The target was a PfkB domain-containing carbohydrate kinase protein from Alteromonas, possibly a single domain of it.

Target sequence: MRVGFIGECMAELKKVDGLLQEGFAGDTFNSAVYLKRTFPALESYFISAIGSDPLSKEMLEFTRGESINTRFLYAHPDKHIGLYKIYTDACGERSFTYWRNDSAAKGLMSLLNESDTASLTAMDMVLFSGISLAVLNREDLNKFWRLLEAVDL

Starting minibinder: MIILVEPDYEEYLKDKSKEEREEIIKDVEESYEQIEKIFEKKGVKKEDSLFIINANFEEFLEKNKEVFKKAIKKLQ

In silico complex, binder last:
């Protein structure tokens, strides 16, 4: 069984015991990890874009370390992954600063090629968020509809 | 199967203007209409193949484990 998760994974920065820690997270990405851990026999695909920089390579390695297939995790030539930092105050309240306005993931639909589009139609299940669609321009939205129409329902 | 996650738009869009939020919501509603047209065009019952959820995926998976087990078994 092949399950495709379309979304964005970001680098996460937070301080723990005075030390800056780096991780990777995203709502759709976290769902891909959870499903794979619950049903190890299925093929989980994260469908997104990263940059070509060292931080993007770390994310790629992290994703593979979770046994998630990265065949459709494309390297954007000029853009970078999104980033956020978590701030925790003395009361334990969290706040976030984001650097994601022009993230590589937003360019996913322009990075898909025809042969990969055909392979994506073999997905048994596709999961995505309404927010991930809401950030697409009209041209990319049209590409997305054609992709979904080709998926074997 | 298509799973569409409906996020808490107030939280995700809290730093956007009212006009930006309304435009984003309109685009999302258009997206839902397009998905329904795809199912209608293919003649597939959406009750069997489309899930629109407003809870986190982990909670959805736990409540629907039998659906996933059945789908995995059917493909083996």
């Amino acid at each position: 069984m092949r399950v495709g998760f379309i979304g964005e994974c970001m680098a996460e920065l937070k301080k723990v015991d005075g030390l800056l820690q780096e991780g990777f997270a995203g709502d759709t990405f976290n769902s891909a990890v959870y499903l794979k851990r619950t049903f190890p026999a299925l093929e989980s695909y994260f469908i997104s874009a990263i940059g070509s920089d060292p931080l993007s390579k770390e994310m790629l390695e992290f994703t593979r370390g979770e046994s998630i297939n990265t065949r459709f995790l494309y390297a954007h030539p000029d853009k970078h992954i999104g980033l956020y930092k978590i701030y925790t105050d003395a009361c334990g309240e969290r706040s976030f600063t984001y650097w994601r306005n022009d993230s590589a993931a937003k360019g996913l639909m322009s990075l898909l090629n025809e042969s990969d589009t055909a392979s994506l139609t073999a997905m048994d299940m596709v999961l995505f968020s309404g927010i991930s669609l809401a950030v697409l321009n009209r041209e990319d939205l049209n590409k997305f509809w054609r992709l979904l129409e080709a998926v074997d329902l | 199967m298509i799973i569409l996650v409906e996020p808490d738009y107030e939280e995700y869009l809290k730093d956007k203007s009212k006009e930006e939020r309304e435009e984003i919501i309109k685009d999302v509603e258009e997206s839902y209409e397009q998905i329904e047209k795809i199912f209608e065009k293919k003649g597939v019952k959406k009750e069997d193949s489309l899930f629109i959820i407003n809870a986190n995926f982990e909670e959805f998976l736990e409540k629907n484990k039998e659906v996933f087990k059945k789908a995995i078994k059917k493909l083996q």

All structures and binding effects described here were computed with a model, and none was measured.

The first trial, L75F, changed a leucine in the binder's third helix that rested against the target's Met1 and Asp124. Predicted affinity stayed about the same. Phenylalanine reached the same residues, so the larger ring apparently added little, and the leucine was retained.

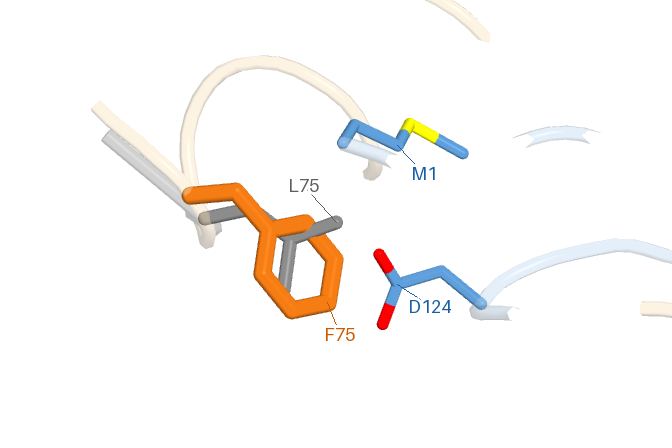
L75F beside target Met1 and Asp124, with the old side chain in gray, the new one in orange and target residues in blue. Here and below, any dashes link polar atoms that lie close in one sampled model; only those that persist from model to model count as bonds in the text.

Y12R replaced a first-helix tyrosine that hydrogen-bonded to the target's Asp27 and lay against its Ile131. The modelled interaction was essentially unchanged. Arginine formed a salt bridge with that aspartate but left Ile131, so the charge pair may only have compensated for the lost contacts. Tyr12 stayed.

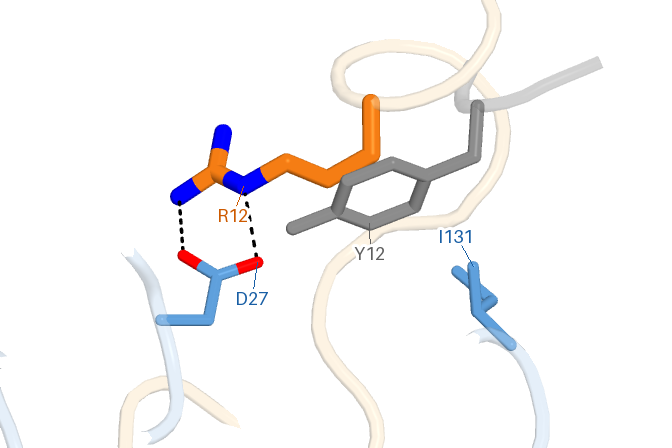
Y12R with target Asp27 and Ile131.

In the second helix, binder Lys42 hydrogen-bonded to the backbone of the target's Glu149 and touched its Leu153. Substituting tryptophan, K42W, was predicted to diminish binding sharply and was rejected. The variant could not be placed on the target with confidence, so its contacts were unknown. A rigid, bulky ring plausibly could not fit where a slender, flexible lysine had reached the backbone.

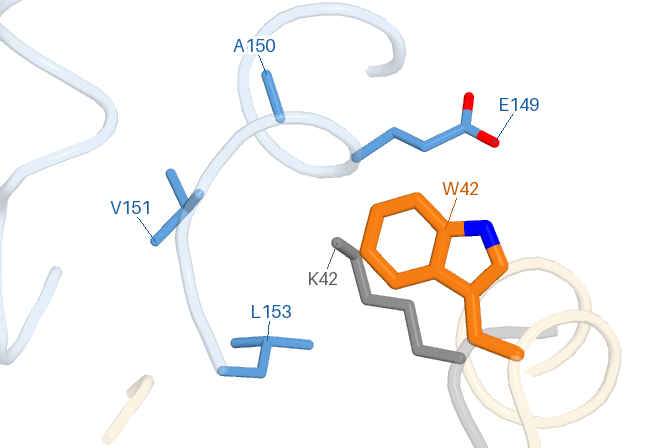
K42W laid onto the earlier design's pose, with target Glu149, Ala150, Val151 and Leu153.

L61P put proline at the start of the binder's third helix, where leucine had contacted the target's Tyr34, Leu35 and Thr38. Predicted affinity rose greatly, making this the best design so far. Proline had no stable contact with the target, but the binder shifted: its Ile2 reached target Leu148, its Val5 met Phe128, and its Ser49 hydrogen-bonded to the backbone of Leu153. Hydrogen bonds from binder Val5 to target Gly130 and from binder Tyr12 to target Asp27 disappeared. Proline is often well tolerated at the start of a helix and may have favored the new pose, although these exchanges did not clearly explain so large a gain.

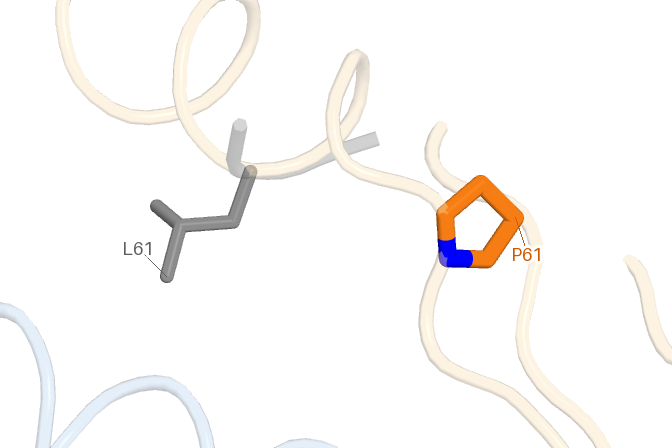
L61P, with the old binder laid onto the new pose and no target residue close enough to draw.

With Pro61 carried forward, D27E lengthened a second-helix aspartate of the binder that only grazed the target's Ala134. Predicted affinity held steady. Glutamate made fuller contact with the alanine, but a small nonpolar residue presumably had little to offer an acid. The substitution was not kept.

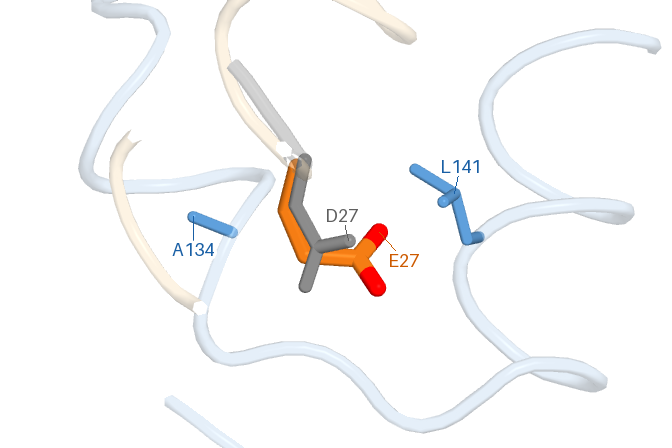
Binder D27E with target Ala134 and Leu141.

F60S removed the aromatic ring from a binder loop residue that, in the best design so far, lay against the target's Ser31, Tyr34 and Leu35. The modelled interaction got neither stronger nor weaker. Serine did not engage the target, while binder Val5 gained a hydrogen bond to target Ser129 and binder Glu58 lost a salt bridge to target Arg94. The ring's contacts seemed dispensable, though Phe60 remained for the next trial.

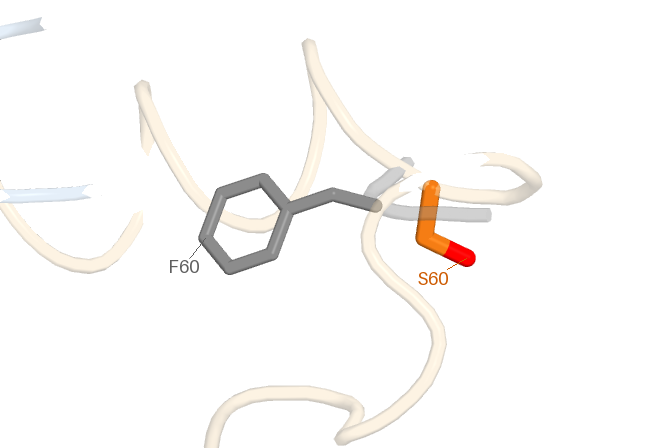
F60S, with the old binder laid onto the new pose and no target residue near enough to show.

Binder Ile38, in the second helix, sat against the target's Leu148 and Glu149. With I38F, predicted affinity fell, and the isoleucine was kept. The ring preserved those contacts and also reached target Trp145 and Leu153, but its neighbors lost ground: binder Ser31 left Trp145, Ile35 left Phe128, and Ile2 left Leu148. The extra bulk probably disturbed the surrounding fit, outweighing the additional surface it touched.

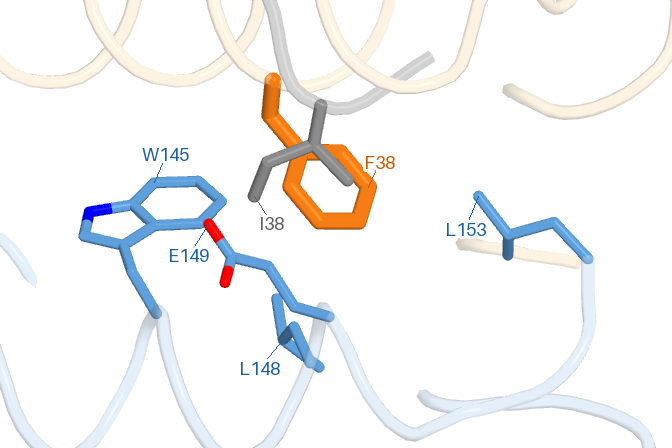
I38F with target Trp145, Leu148, Glu149 and Leu153.

One helical turn earlier, Q34R replaced a binder glutamine that leaned on the target's Trp145. This was expected to leave affinity much as it was. Arginine stayed on the tryptophan and formed a salt bridge with target Glu149, while binder Lys41 lost its own bridge to that glutamate. One charge pair had apparently just replaced another, and Gln34 stayed.

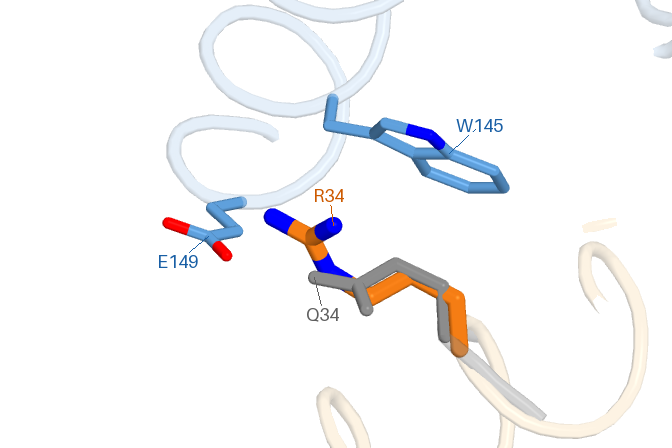
Q34R with target Trp145 and Glu149.

D15N removed the charge from a binder loop aspartate that had no lasting contact with the target. Predicted affinity did not move appreciably. Asparagine also stayed clear of the target, suggesting that this charge mattered little in that pose. Asp15 was retained.

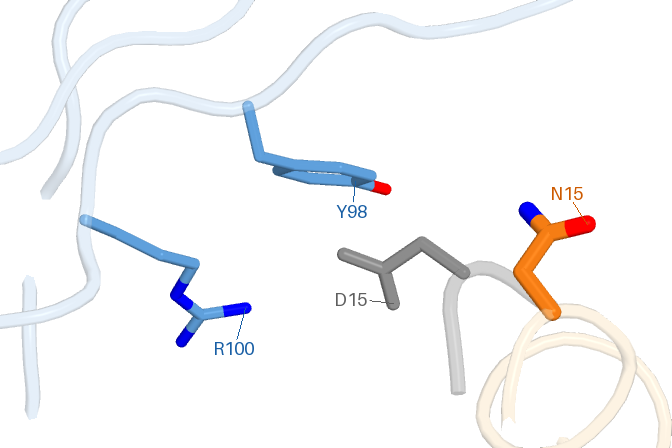
D15N with target Tyr98 and Arg100.

In the binder's third helix, K69Q changed a lysine lying against the target's Phe39. The modelled interaction was about as strong as before, so the lysine stayed. Glutamine kept the contact, which probably depended on the hydrocarbon part of the side chain more than on its charge.

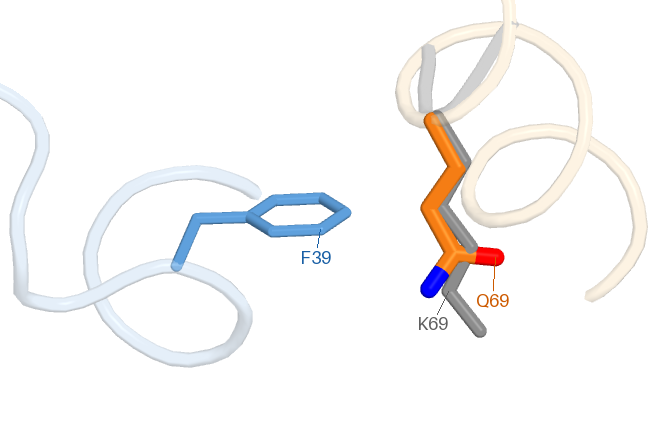
K69Q with target Phe39.

Y12H returned to binder Tyr12, which by then simply rested on the target's Ile131. No real change in binding was predicted. Histidine held that contact and added a hydrogen bond involving the backbone with target Arg100. Since tyrosine, arginine and histidine had fared alike, the position appeared tolerant, and tyrosine was again retained.

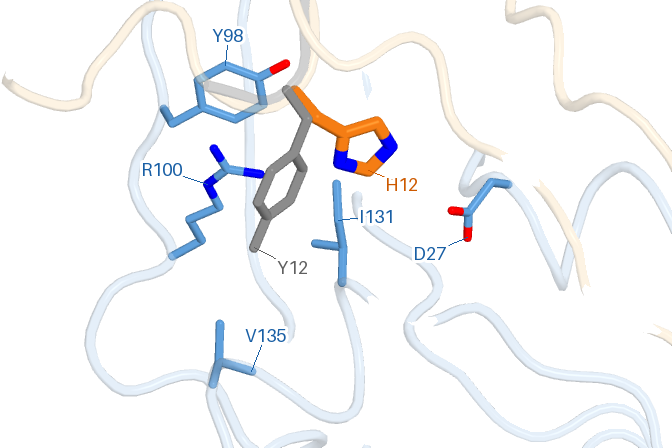
Y12H with target Asp27, Tyr98, Arg100, Ile131 and Val135.

F60L tried a smaller hydrophobic residue in place of the binder phenylalanine on the target's Ser31, Tyr34 and Leu35. Predicted affinity remained level, and the substitution was set aside. Like serine, leucine made no consistent target contact, although neighboring binder Pro61 now touched target Tyr34. Hydrophobic character alone seemed to bring no advantage here.

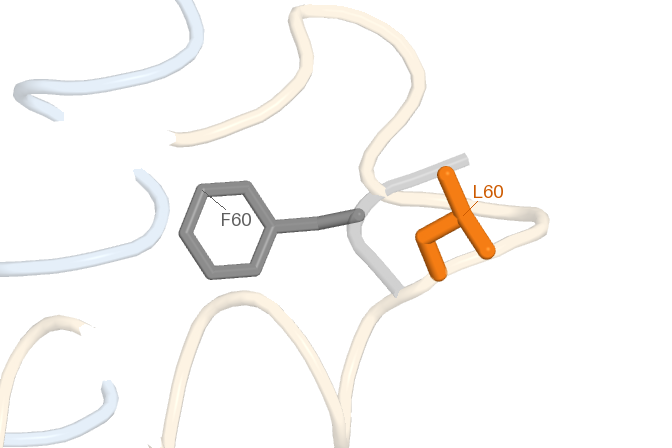
F60L, with the old binder laid onto the new pose and no target residue within drawing distance.

F60Y added a hydroxyl to the same binder ring, which still faced the target's Ser31, Tyr34 and Leu35. The modelled interaction got stronger, and this became the best design so far. Tyrosine itself had no settled contact with the target. Nearby, binder Ala55 reached target Asp27 and binder Phe57 met target Ser31, while binder Ser49 lost its hydrogen bond to target Leu153. Serine and leucine had also left the surface without a predicted benefit, so vacating the site could not be the whole explanation. Tyrosine may have helped arrange the loop, but the contacts left the cause uncertain.

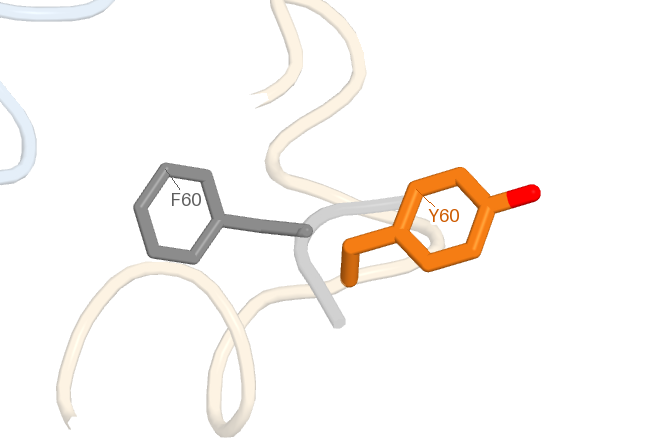
F60Y, with the old binder laid onto the new pose and no target residue close enough to draw.

On the design carrying Tyr60 and Pro61, D8N neutralized a binder loop aspartate that did not reliably touch the target. It was expected neither to enhance nor to reduce affinity. Asparagine only brushed target Asp27, and binder Glu11 picked up contacts with target Phe96 and Tyr98. These peripheral additions apparently counted for little, and Asp8 stayed.

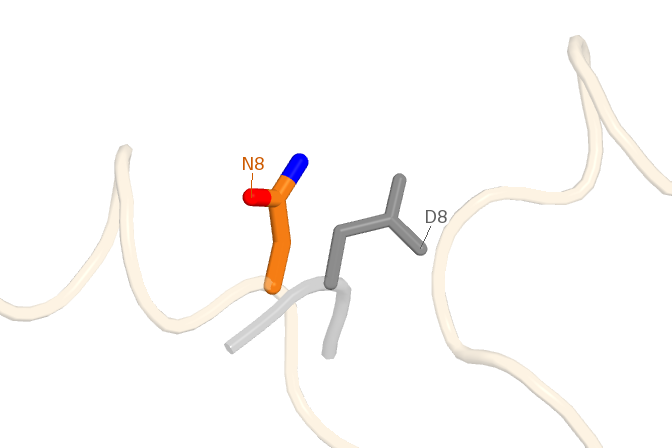
D8N, with the old binder laid onto the new pose and no target residue near enough to show.

I72V shortened a third-helix isoleucine of the binder that contacted the target's Met1 and Phe39. Predicted affinity was little altered. Valine kept the first contact and traded target Phe39 for Met125, while binder Lys65 moved onto that phenylalanine. The patch seemed able to accommodate either branched side chain, and Ile72 was kept.

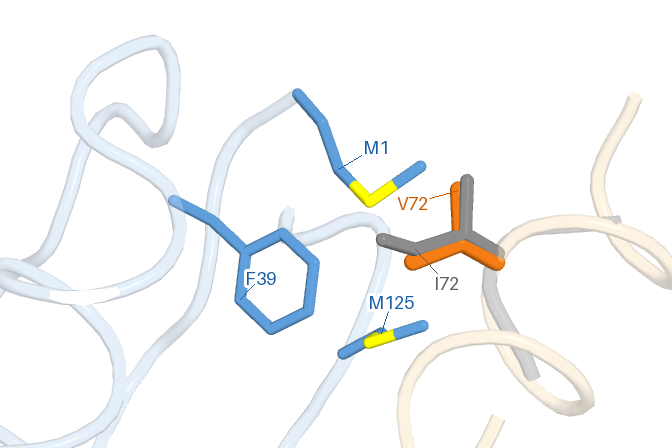
I72V with target Met1, Phe39 and Met125.

E6D shortened a glutamate in the binder's first strand that had no persistent target contact. Predicted affinity increased, giving a new best design so far. Asp6 lay against target Ser129 and made backbone-to-backbone hydrogen bonds with target Phe128 and Gly130. The pose shifted as the strand slid by one residue: binder Ile2 took over the backbone pairing with target Asp124 and Val126, and binder Met1 settled against target Thr121, Met123 and Val126. Because the new hydrogen bonds at position 6 used the backbone, the gain probably came from the altered strand alignment more than from the acid group directly.

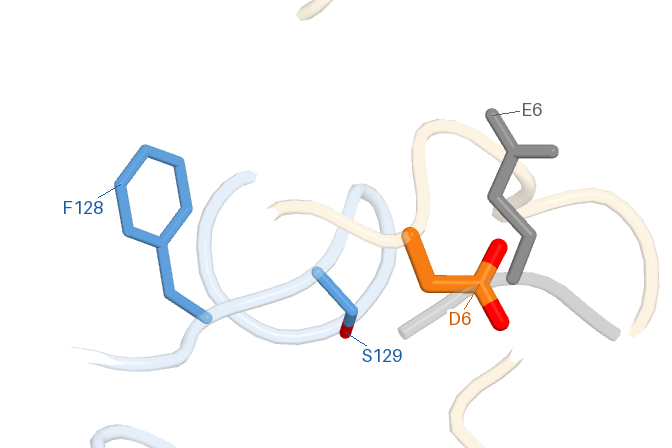
E6D with target Phe128 and Ser129.

With Asp6 in place, D15G removed the side chain of binder Asp15, which now touched the target's Tyr98 and formed a salt bridge with its Arg100. Predicted affinity fell steeply, and the substitution was discarded. Glycine lost both interactions, and the pose shifted again, with binder Met1 returning to its former backbone pairing with target Asp124 and Val126. The salt bridge may have helped hold the newer pose, though glycine's flexibility could also have loosened the loop. The earlier indifference to asparagine had been seen when this position was not engaging the target.

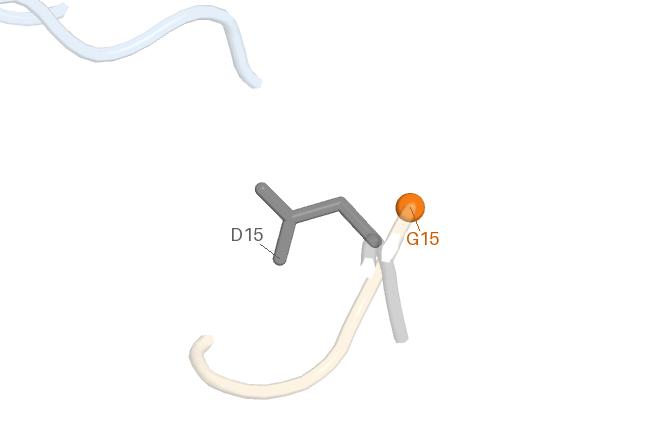
D15G, with the old binder laid onto the new pose and no target residue within drawing distance.

The best design overall combined E6D, F60Y and L61P. It had a confidently modelled interface and was predicted to bind far more strongly than the starting design.

Final sequence: MIILVDPDYEEYLKDKSKEEREEIIKDVEESYEQIEKIFEKKGVKKEDSLFIINANFEEYPEKNKEVFKKAIKKLQ

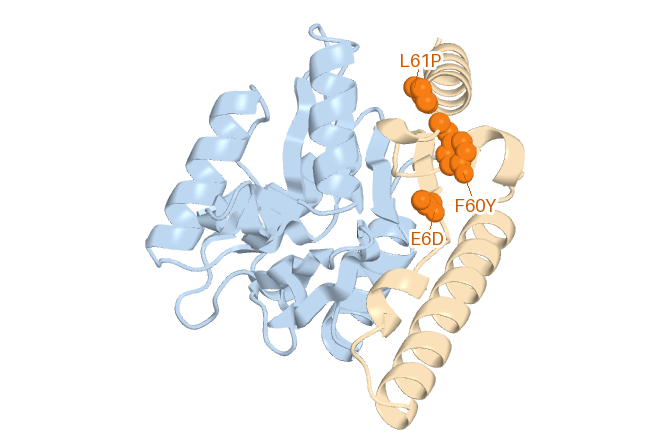
The final complex, with the target in pale blue, the binder in pale orange and side chains that differ from the start as orange spheres.

The predictions favored a binder that paired a strand with the target from Asp124 to Gly130. Binder Ile2, Leu4 and Asp6 supplied the backbone hydrogen bonds, with aspartate preferred to glutamate at position 6, while hydrophobic side chains at positions 1 to 5 covered target Met125, Val126, Leu127 and Phe128. On one side, binder Ile35 and Ile38 met target Leu148, and Lys42 reached the backbone of target Glu149 and Val151. On the other, binder Phe57 and Phe68 supplied aromatic rings around target Leu35. Binder Tyr9 and Tyr12 covered target Ile131, and binder acids met target arginines: Asp15 with Arg100, and Asp27 and Glu30 with Arg138. Many of these positions were never varied, so their roles rested on the modelled structure alone.

The predictions also favored tyrosine at binder position 60 and proline at 61, probably for their effects on shape, since neither held a stable target contact. They argued against bulky aromatics at positions 38 and 42, and against glycine at 15 once that residue faced target Arg100. Salt bridges that merely replaced existing interactions, and modest changes at positions 69, 72 and 75, brought no predicted gain.